The target is a VOC family protein from Actinomycetota, and the sequence used here may be one domain of a longer chain. Members of this family, named for the vicinal oxygen chelate fold, are often metal-dependent enzymes. The sequence of the target is:

MAVRRIMPYHESLDFEATRTFYTRVLGLEEASFGGGYIGFGSGQAQVVFAPPGVEPVLPDMGVDVDSREAVDAAHSEAVRAGHEVIYGPVDEPWGVRRFFVRDPHGVVISVLAHD

The site considered here is built mostly from loops. One runs through S12, L13 and D14 into a helix that carries F15, E16 and R19. A glycine-rich stretch, S32 to G36, leads into a strand with Y37 and I38. A third segment, P51 to P56, is rich in proline and also holds V54 and the acidic E55. Y87, E92, P93, W94 and R98 complete the surface, which is therefore largely hydrophobic and aromatic, with exposed backbone and a few charges.

The binder is a nanobody of 117 residues, and its numbering, like the target's, is sequential along the chain. All structures and all effects on binding described below are computed; none has been measured. In the starting design the nanobody has no reliably predicted placement on the target, so its contacts cannot be read. Its sequence is:

QVQLAESGGGLVQPGGSLRLSCSASGGDSIFYANGWYRQAPGKQRELVASISKAYGGYTNYADSVKGRFTISRDNVEKRVYLEMNNLKPEDTAVYYCNAVTSMDMYWGQGTQVTVSS

A model of the two together, with the target as the first chain:
């Protein structure tokens, strides 16, 4: 399994204000993330924003891995080690496979791969 | 460009019912999420209900409306509904519909709901 990137997640009620800050102040490029999220990045660095209420539990961060099989392997290890799996693994209609897991510090992680 | 328009607001007695409708026009956008928000005078806008593609299409409700309100979506007609039952004076607010696409968030102009005896 190779991790492509780690992305902090946040909520936004105002995508235009978010876009203006991240593109003008930080000089990041906007990218579509899918699933109603918008993203801003440079190279492998990315931050992601979602509207409120899109997820029953919004992850604190996403871990983008290199394959759907890597998502399933991480899920199997999480179950074997007794970690709380909150959601998935599932194939989402916008072309990612993902599951949510809580780490020992209470951090919610979306482990995902793109098609 | 997507334009959202709410309808169905009005004056109703406590215990009454209303059905809000939100229509979308313009563009050929896929909606990843839709929501209903409300704002009472002097208060912040708050989420009332949402429906999204996550979790195979799930709905979420504010605790204060759970069991009384139902959100639904017609993807063919690009309409979002909020059925509001057993209305209370504290439900009085301007209700806004919301739609989220791949890169944009859209808001309607709002519709007033007033619950008064």
């Amino acid at each position: 399994m190779a991790v492509r990137r780690i992305m902090p997640y946040h909520e936004s009620l105002d995508f235009e204000a978010t876009r203006t800050f991240y593109t003008r102040v930080l000089g990041l490029e906007e990218a579509s993330f899918g699933g109603g999220y918008i993203g801003f990045g440079s190279g492998q660095a990315q931050v992601v924003f979602a509207p409120p209420g899109v997820e029953p539990v919004l992850p604190d961060m996403g871990v983008d891995v290199d394959s759907r099989e890597a998502v399933d392997a991480a899920h199997s290890e999480a179950v074997r080690a007794g970690h709380e799996v909150i959601y998935g693994p599932v194939d989402e209609p916008w072309g990612v496979r993902r599951f949510f897991v809580r780490d020992p510090h209470g951090v919610v992680i979306s482990v995902l791969a793109h098609d | 460009q997507v334009q959202l328009a709410e309808s169905g607001g009005g004056l109703v007695q406590p215990g009454g019912s209303l059905r809000l409708s939100c229509s979308a026009s313009g563009g050929d956008s896929i909606f990843y999420a839709n929501g209903w928000y409300r704002q009472a005078p002097g208060k912040q806008r708050e989420l009332v209900a949402s429906i999204s593609k996550a979790y195979g299409g799930y709905t979420n409700y504010a605790d204060s409306v759970k069991g009384r309100f139902t959100i639904s979506r017609d993807n063919v007609e690009k309409r979002v509904y909020l059925e509001m039952n057993n209305l209370k004076p504290e439900d009085t607010a301007v209700y806004y519909c919301n739609a989220v696409t791949s890169m944009d968030m859209y808001w309607g102009q709002g519709t007033q709901v007033t619950v008064s005896s």

The first step combines two substitutions, G to M at position 56 in CDR2 and M to Y at position 105 in CDR3. What the old residues touch is unknown, because the parent lacks a dependable pose. The predicted effect is negative, and the parent stays as it is. The new side chains cannot be placed with confidence either, so the contacts offer no explanation.

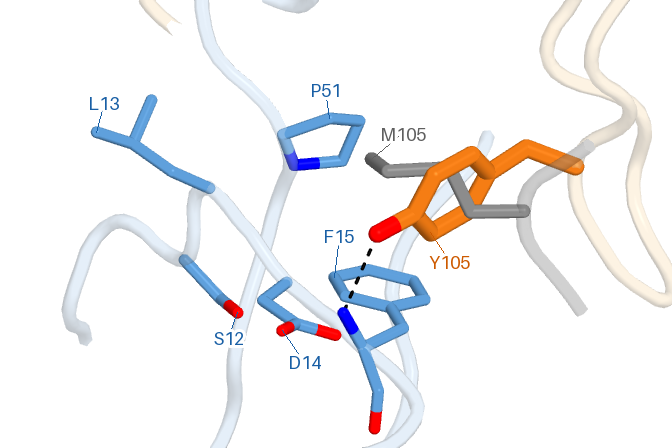
Close-up of M to Y at position 105 near target residues L13, F15 and P51, with the old side chain in gray, the new one in orange and the target's residues in blue. Only one of the repeated predictions is pictured each time, with dashes for its possible hydrogen bonds; some don't hold up in repeat predictions, and the text doesn't count them.

The next step pairs Y to G at position 55 in CDR2 with M to G at position 103 in CDR3. Both old residues are large, and neither has a contact that can be trusted. The predicted effect is strongly positive, and both glycines enter the parent. A readable interface now appears: the backbone of G55 hydrogen-bonds to the target's Y87 and E92, and that of G103 to the target's R19. A likely reason is that glycine, having no side chain, lets the backbone come close, although the two changes cannot be separated.

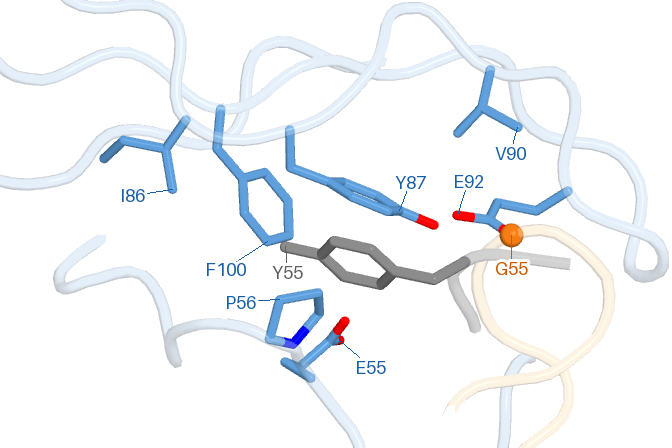
Close-up of Y to G at position 55, beside target residues Y87 and E92.

Two neighbours in CDR2 change in the following step, K to M at position 53 and A to T at position 54. In the parent, K53 lies against the target's W94, while A54 makes only marginal contact with residues around V54, E55 and Y87 of the target. Together the substitutions are expected to help, by a clear margin, and both are kept. M53 now covers the target's P93 as well as W94. T54 hydrogen-bonds to the backbone of the target's V54 and to E55, and rests on Y87. Plausibly, an uncharged, hydrophobic side chain suits the proline and tryptophan, while threonine adds a hydroxyl that alanine lacks.

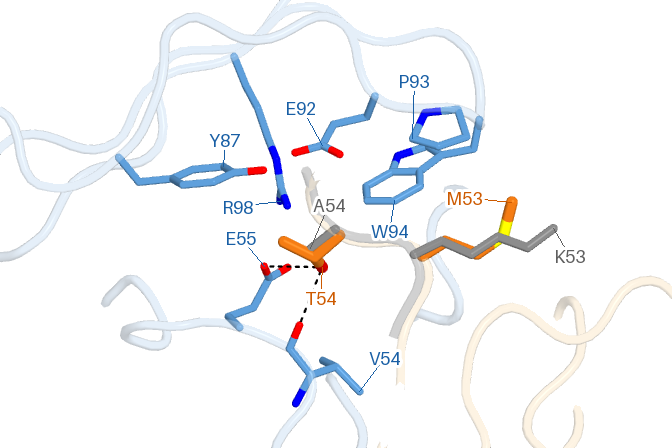
Close-up of A to T at position 54 and K to M at position 53, with target residues V54, E55, Y87, P93 and W94.

The substitutions S to G at position 52 and Y to F at position 58 also fall in CDR2. The old S52 hydrogen-bonds to the backbone of the target's V54 and packs against that residue, and Y58 lies across the target's V54, E55 and P56. The predicted effect is strongly negative, and the parent is retained. G52 is left with only faint contact, while F58 keeps P56, gains Y87 and gives up V54 and E55. Elsewhere, the binder's G55 loses its hydrogen bond to E92. Glycine has no side chain with which to replace serine's hydrogen bond, which probably accounts for part of the loss.

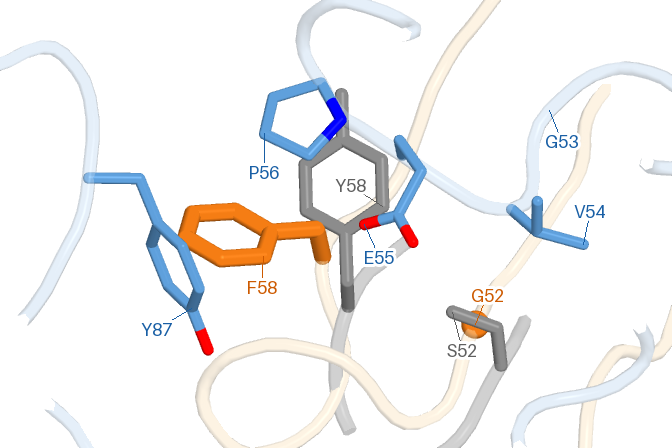
Close-up of Y to F at position 58 and S to G at position 52, near target residues V54, E55, P56 and Y87.

Position 58 is tested again, now as Y to S, together with G to Q at position 56. G56 only grazes the target's E92 and P93, whereas Y58 makes the broad contact with V54, E55 and P56 already described. This pair is expected to hurt binding badly, and neither change is carried forward. Q56 does gain a hydrogen bond to the target's E55 and contact with P56 and Y87, but S58 reaches only P56. The binder's M53 also comes away from P93 and W94. The likely inference is that one new polar contact does not repay the hydrophobic contact lost around it.

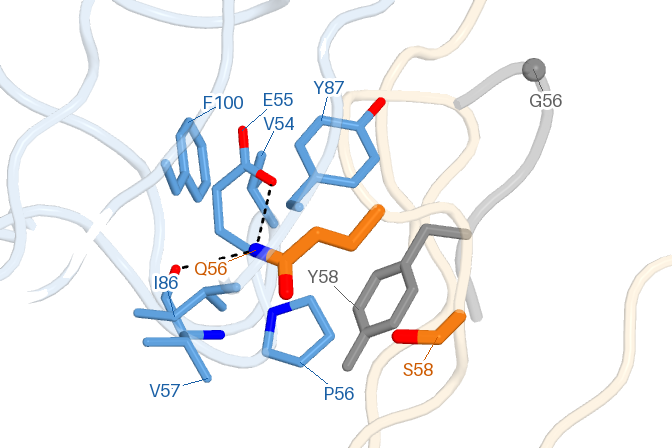
Close-up of Y to S at position 58 and G to Q at position 56, with target residues E55, P56 and Y87.

One step joins Y to L at position 32 in CDR1 with S to F at position 50 in CDR2. Y32 packs against the target's G35, G36 and W94, and S50 hydrogen-bonds to the backbone of the target's G53. A large negative effect is predicted, so the parent is unchanged. L32 holds on to G36 alone. F50 spreads over the target's P51, G53 and V54, but its purely hydrophobic side chain cannot make the hydrogen bond that serine made. That missing bond is a reasonable suspect, though the simultaneous change at position 32 keeps the cause open.

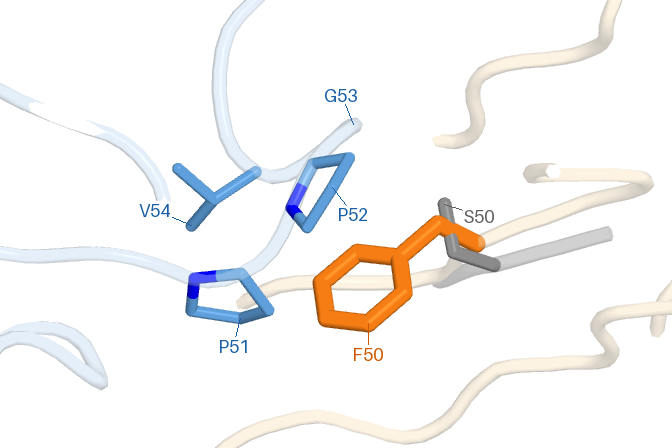
Close-up of S to F at position 50, facing target residues P51, G53 and V54.

The next pair is S to E at position 29 in CDR1 and T to P at position 54 in CDR2. S29 has no lasting contact with the target, while T54 holds its two hydrogen bonds, to the backbone of V54 and to E55, and its place on Y87. The predicted effect is negative, and the parent stands. E29 still finds no steady partner, and P54 rests on the target's P56 and W94 instead. Proline's side chain cannot hydrogen-bond, so the loss of threonine's polar contacts is the probable reason.

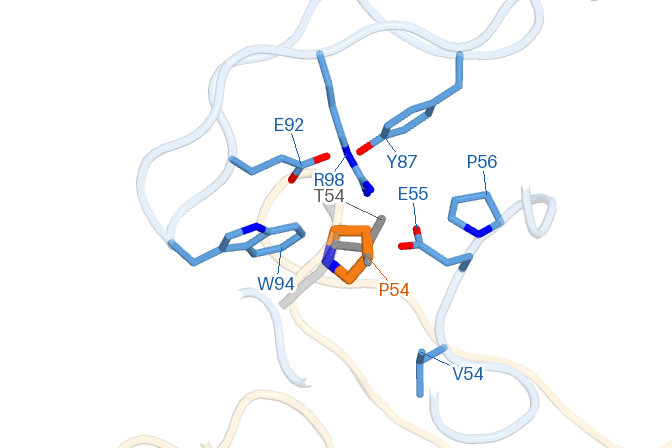
Close-up of T to P at position 54, with target residues V54, E55, P56, Y87 and W94.

In CDR3, S to K at position 102 is tried with D to F at position 104. S102 lightly touches the target's S32, and D104 sits near the target's E16, which carries the same negative charge. Little or no change is predicted, and the parent is not replaced. K102 packs on the target's S32 and F33, and F104 lies loosely near F15, E16 and R19. Removing the like charge might be thought favorable, but the contacts do not show why the pair yields no clear gain.

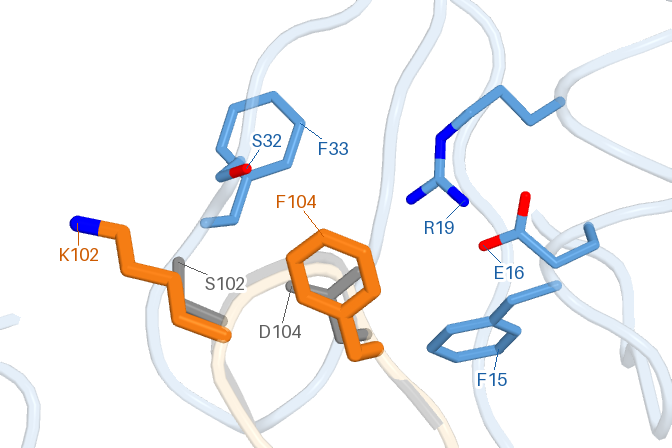
Close-up of D to F at position 104 and S to K at position 102, with target residues F15, E16, R19, S32 and F33.

Two larger residues enter CDR2 in the next step, T to W at position 54 and Y to R at position 58. As before, T54 contributes hydrogen bonds to V54 and E55 and contact with Y87, and Y58 covers V54, E55 and P56. Binding is expected to suffer heavily, and both substitutions are dropped. W54 gathers many contacts, among them the target's G35, Y37, P51 and W94, with a hydrogen bond to the backbone of G35. Yet the binder's Y32 and M53 both lose W94, and S52 loses its hydrogen bond to V54. Tryptophan is probably too bulky here, displacing neighbours that were already well placed.

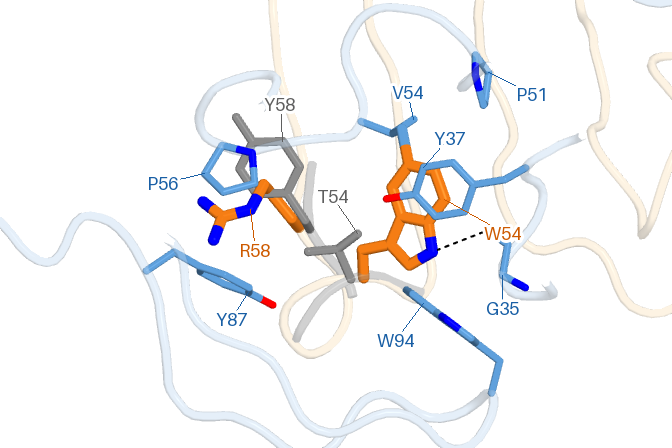
Close-up of T to W at position 54 and Y to R at position 58, among target residues G35, Y37, P51, V54, P56, Y87 and W94.

The following step makes A to Y at position 33 in CDR1 and D to N at position 104 in CDR3. A33 only brushes the target's V54, and D104 still faces the like charge of E16. The predicted effect is positive, of moderate size, and both substitutions join the parent. Y33 packs on the target's P51, P52 and V54 and hydrogen-bonds to the backbone of P52. N104 remains in loose contact with F15, E16 and R19, now without a charge. An aromatic side chain with a hydroxyl suits a proline-rich surface, and the eased repulsion may also contribute; the step does not divide the credit.

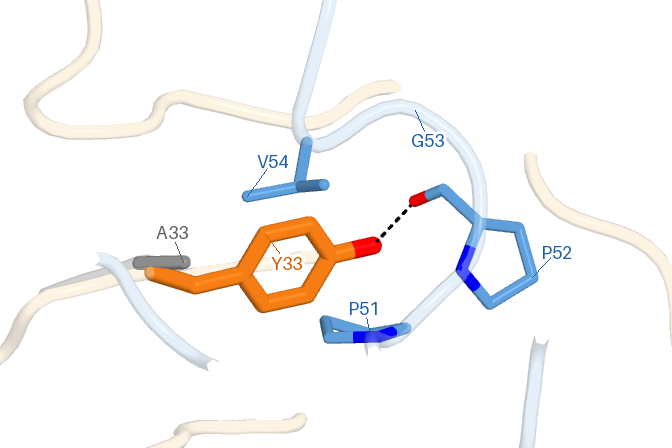
Close-up of A to Y at position 33, packed near target residues P51, P52 and V54.

Y to L at position 32 returns, this time with Y to S at position 58. In the present parent Y32 touches the target's G35 and G36, and Y58 touches E55 and P56. The pair is predicted to have a negative effect, and the parent is kept. L32 preserves both glycine contacts, while S58 is reduced to a faint touch on P56. The small serine is therefore the more likely source of the loss, but the binder's T54 also shifts from the target's Y87 to W94.

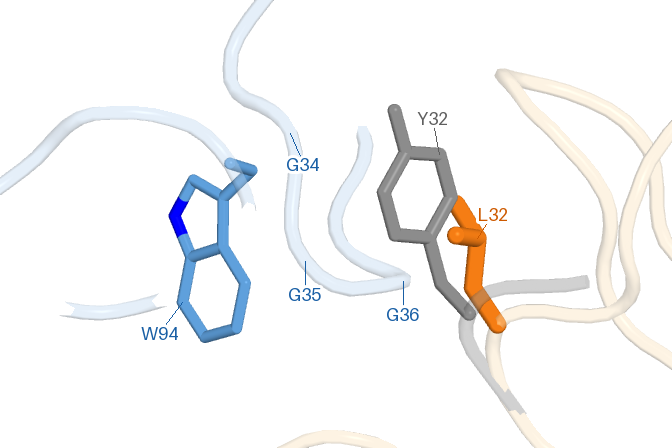
Close-up of Y to L at position 32, over target residues G35 and G36.

The next substitutions are T to Y at position 54 and G to W at position 103. T54 keeps its hydrogen bonds to the target's V54 and E55 and packs on E55 and Y87; G103 uses its backbone to hydrogen-bond to R19. The predicted effect is strongly negative, and neither residue is adopted. Y54 retains only packing on E55. W103 keeps the bond to R19 and adds contact with the target's E30, A31 and S32, while the binder's M53 loses W94. The larger tyrosine seems unable to settle where threonine fits, though part of the harm may come from position 103.

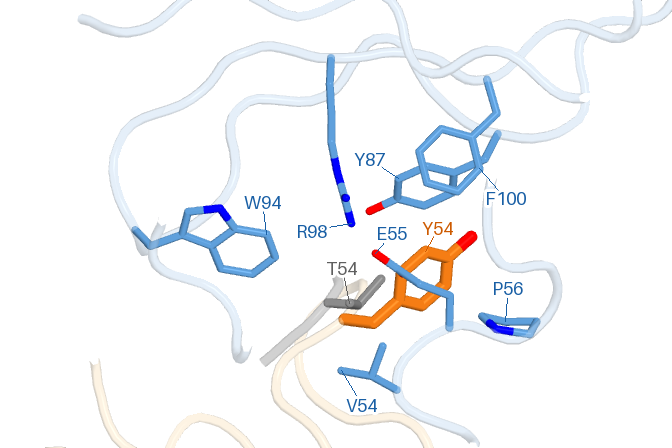
Close-up of T to Y at position 54, with target residues V54, E55, Y87 and W94.

The step that follows combines F to P at position 31 in CDR1 with M to F at position 105 in CDR3. F31 makes no steady contact, and M105 packs on the target's L13, F15 and P51. Binding is expected to weaken, and the parent remains. P31 makes no contact either. F105 keeps F15 and P51 but leaves L13, and the binder's V100 and W107 lose contacts with F15 and L13 respectively. Perhaps the rigid aromatic ring fits this hydrophobic patch less well than flexible methionine.

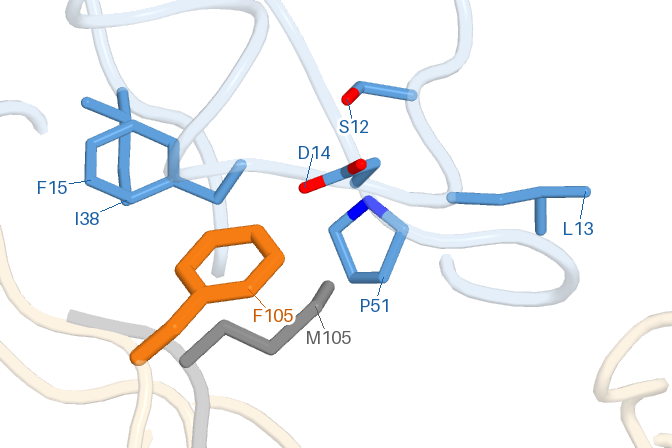
Close-up of M to F at position 105, near target residues L13, F15 and P51.

Position 33 is now changed from Y to R, alongside G to A at position 103. Y33 packs on the target's P51, P52 and V54 and hydrogen-bonds to the backbone of P52, and G103 holds R19 through its backbone. A severe loss is predicted, and the parent is unaltered. R33 still reaches P51 and V54 and keeps the hydrogen bond, but no longer packs on P52; A103 keeps its bond to R19. The binder's framework Y37 also loses L13 and P52. A charged side chain is probably a poorer partner for prolines than an aromatic one.

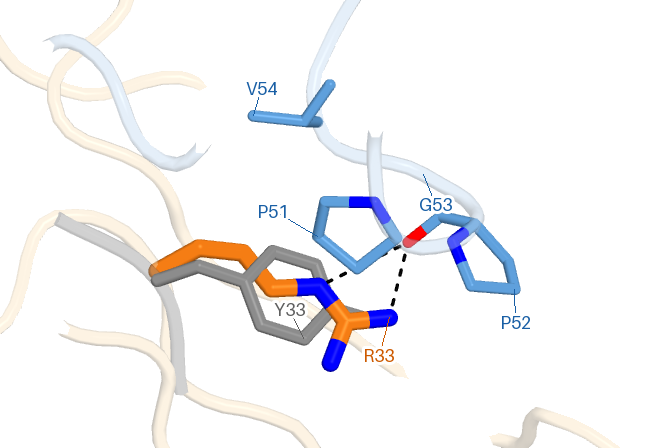
Close-up of Y to R at position 33, with target residues P51, P52 and V54.

A charge is also introduced by S to R at position 52, tested with M to L at position 105. S52 hydrogen-bonds to the backbone of the target's V54 and packs on it, and M105 covers L13, F15 and P51. The predicted effect is strongly negative, and the parent carries on unchanged. R52 gains a salt bridge with the target's E55 and hydrogen bonds to the backbones of G35 and V54, but it also lies near the like charge of R98. L105 drops P51, and the binder's M53 loses both P93 and W94. The large, charged arginine probably costs more through this disturbance than its salt bridge returns.

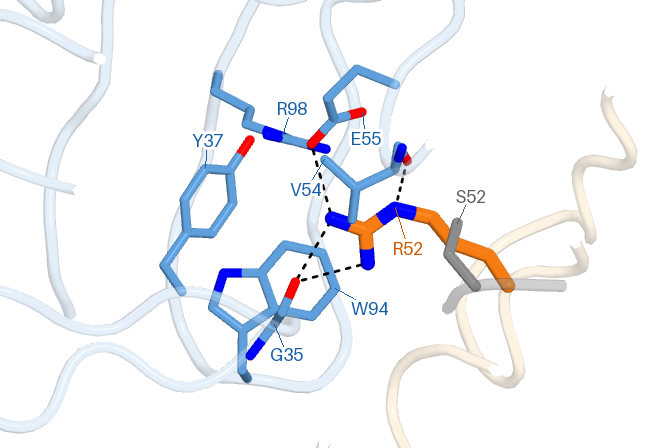
Close-up of S to R at position 52, among target residues G35, V54, E55, W94 and R98.

The same M to L at position 105 is then paired with Y to H at position 32. Y32 rests on the target's G35 and G36, and M105 on L13, F15 and P51. The predicted effect is close to neutral, and the parent is not replaced. H32 keeps only G36, L105 keeps L13 and F15, and the binder's W107 loses its hydrogen bond to the backbone of L13. Leucine is still hydrophobic, which may be why so little changes.

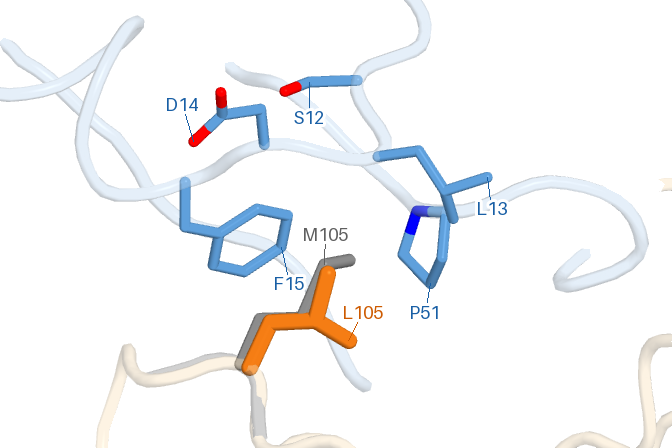
Close-up of M to L at position 105, beside target residues L13, F15 and P51.

Another step sets G to N at position 56 beside V to N at position 100 in CDR3. G56 barely meets the target's E92 and P93, whereas V100 packs on F15, G36 and P51. The pair is expected to hurt, and the parent stays in place. N56 remains a marginal contact. N100 hydrogen-bonds to the backbone of G36 but gives up F15 and P51, and the binder's W107 separates from L13. A polar side chain is likely a poor exchange for valine against a phenylalanine and a proline.

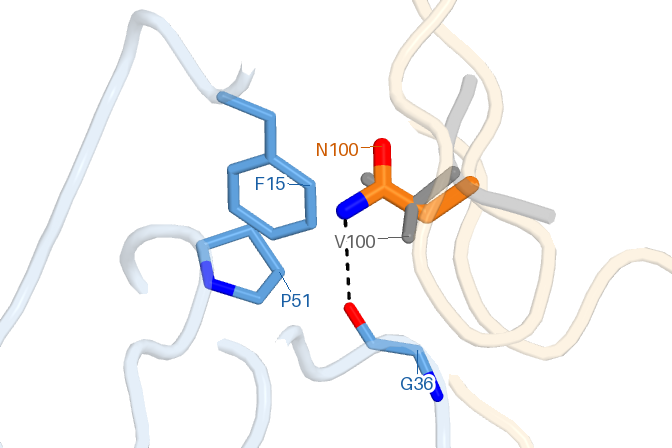
Close-up of V to N at position 100, with target residues F15, G36 and P51.

The best design is thus the parent that has stood since Y33 and N104 were adopted. It differs from the start by A33Y, K53M, A54T, Y55G, M103G and D104N; its pose is predicted with confidence, and its expected binding is far better than that of the start. Its sequence is:

QVQLAESGGGLVQPGGSLRLSCSASGGDSIFYYNGWYRQAPGKQRELVASISMTGGGYTNYADSVKGRFTISRDNVEKRVYLEMNNLKPEDTAVYYCNAVTSGNMYWGQGTQVTVSS

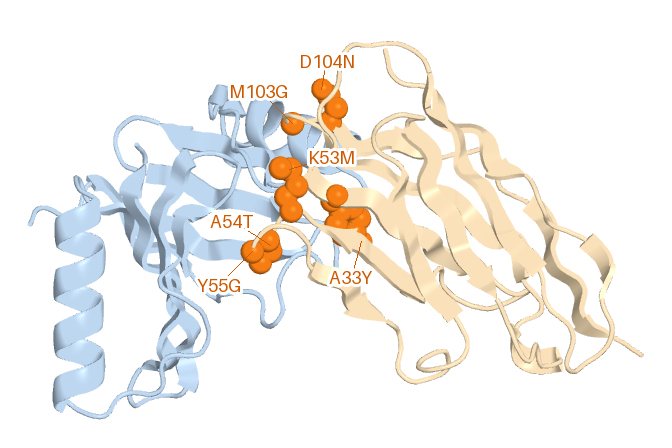
The whole complex of the best design, with the target in pale blue, the nanobody in pale orange and the side chains that differ from the start as orange spheres.

What this target wants, as far as the predictions show, is a close-fitting binder that is hydrophobic over the prolines and aromatics and carries small polar groups where the target's backbone is exposed. Because every step changes two positions, these lessons describe tendencies, not isolated effects.

CDR2 carries much of the interface. The predictions favor small hydroxyl side chains at positions 50, 52 and 54, which bond to the target's G53, V54 and E55. At 54, proline, tryptophan and tyrosine all accompany losses; at 52, so do both glycine and arginine. Position 53 favors an uncharged, hydrophobic residue against P93 and W94, and several poor variants lose that contact. Glycine at 55 belongs to the pair that first gives a clear pose. Tyrosine is favored at 58, since phenylalanine, serine and arginine all appear in losing pairs.

In CDR1, tyrosine at 33 suits P51 and P52 better than arginine appears to, while position 32 seems more tolerant, with histidine nearly neutral in its pair. In CDR3, valine at 100 and methionine at 105 face a hydrophobic patch around F15, where leucine at 105 may be acceptable but asparagine at 100 looks unfavorable. Glycine at 103 offers its backbone to R19, and alanine and tryptophan there keep that bond yet occur in losing pairs. An uncharged residue at 104 avoids facing E16 with a like charge, though its separate value is unproven.

The main things to avoid are bulk where a small residue already fits, charge or polarity set against the prolines and F15, and any new contact, even a salt bridge, that is bought by displacing established neighbours.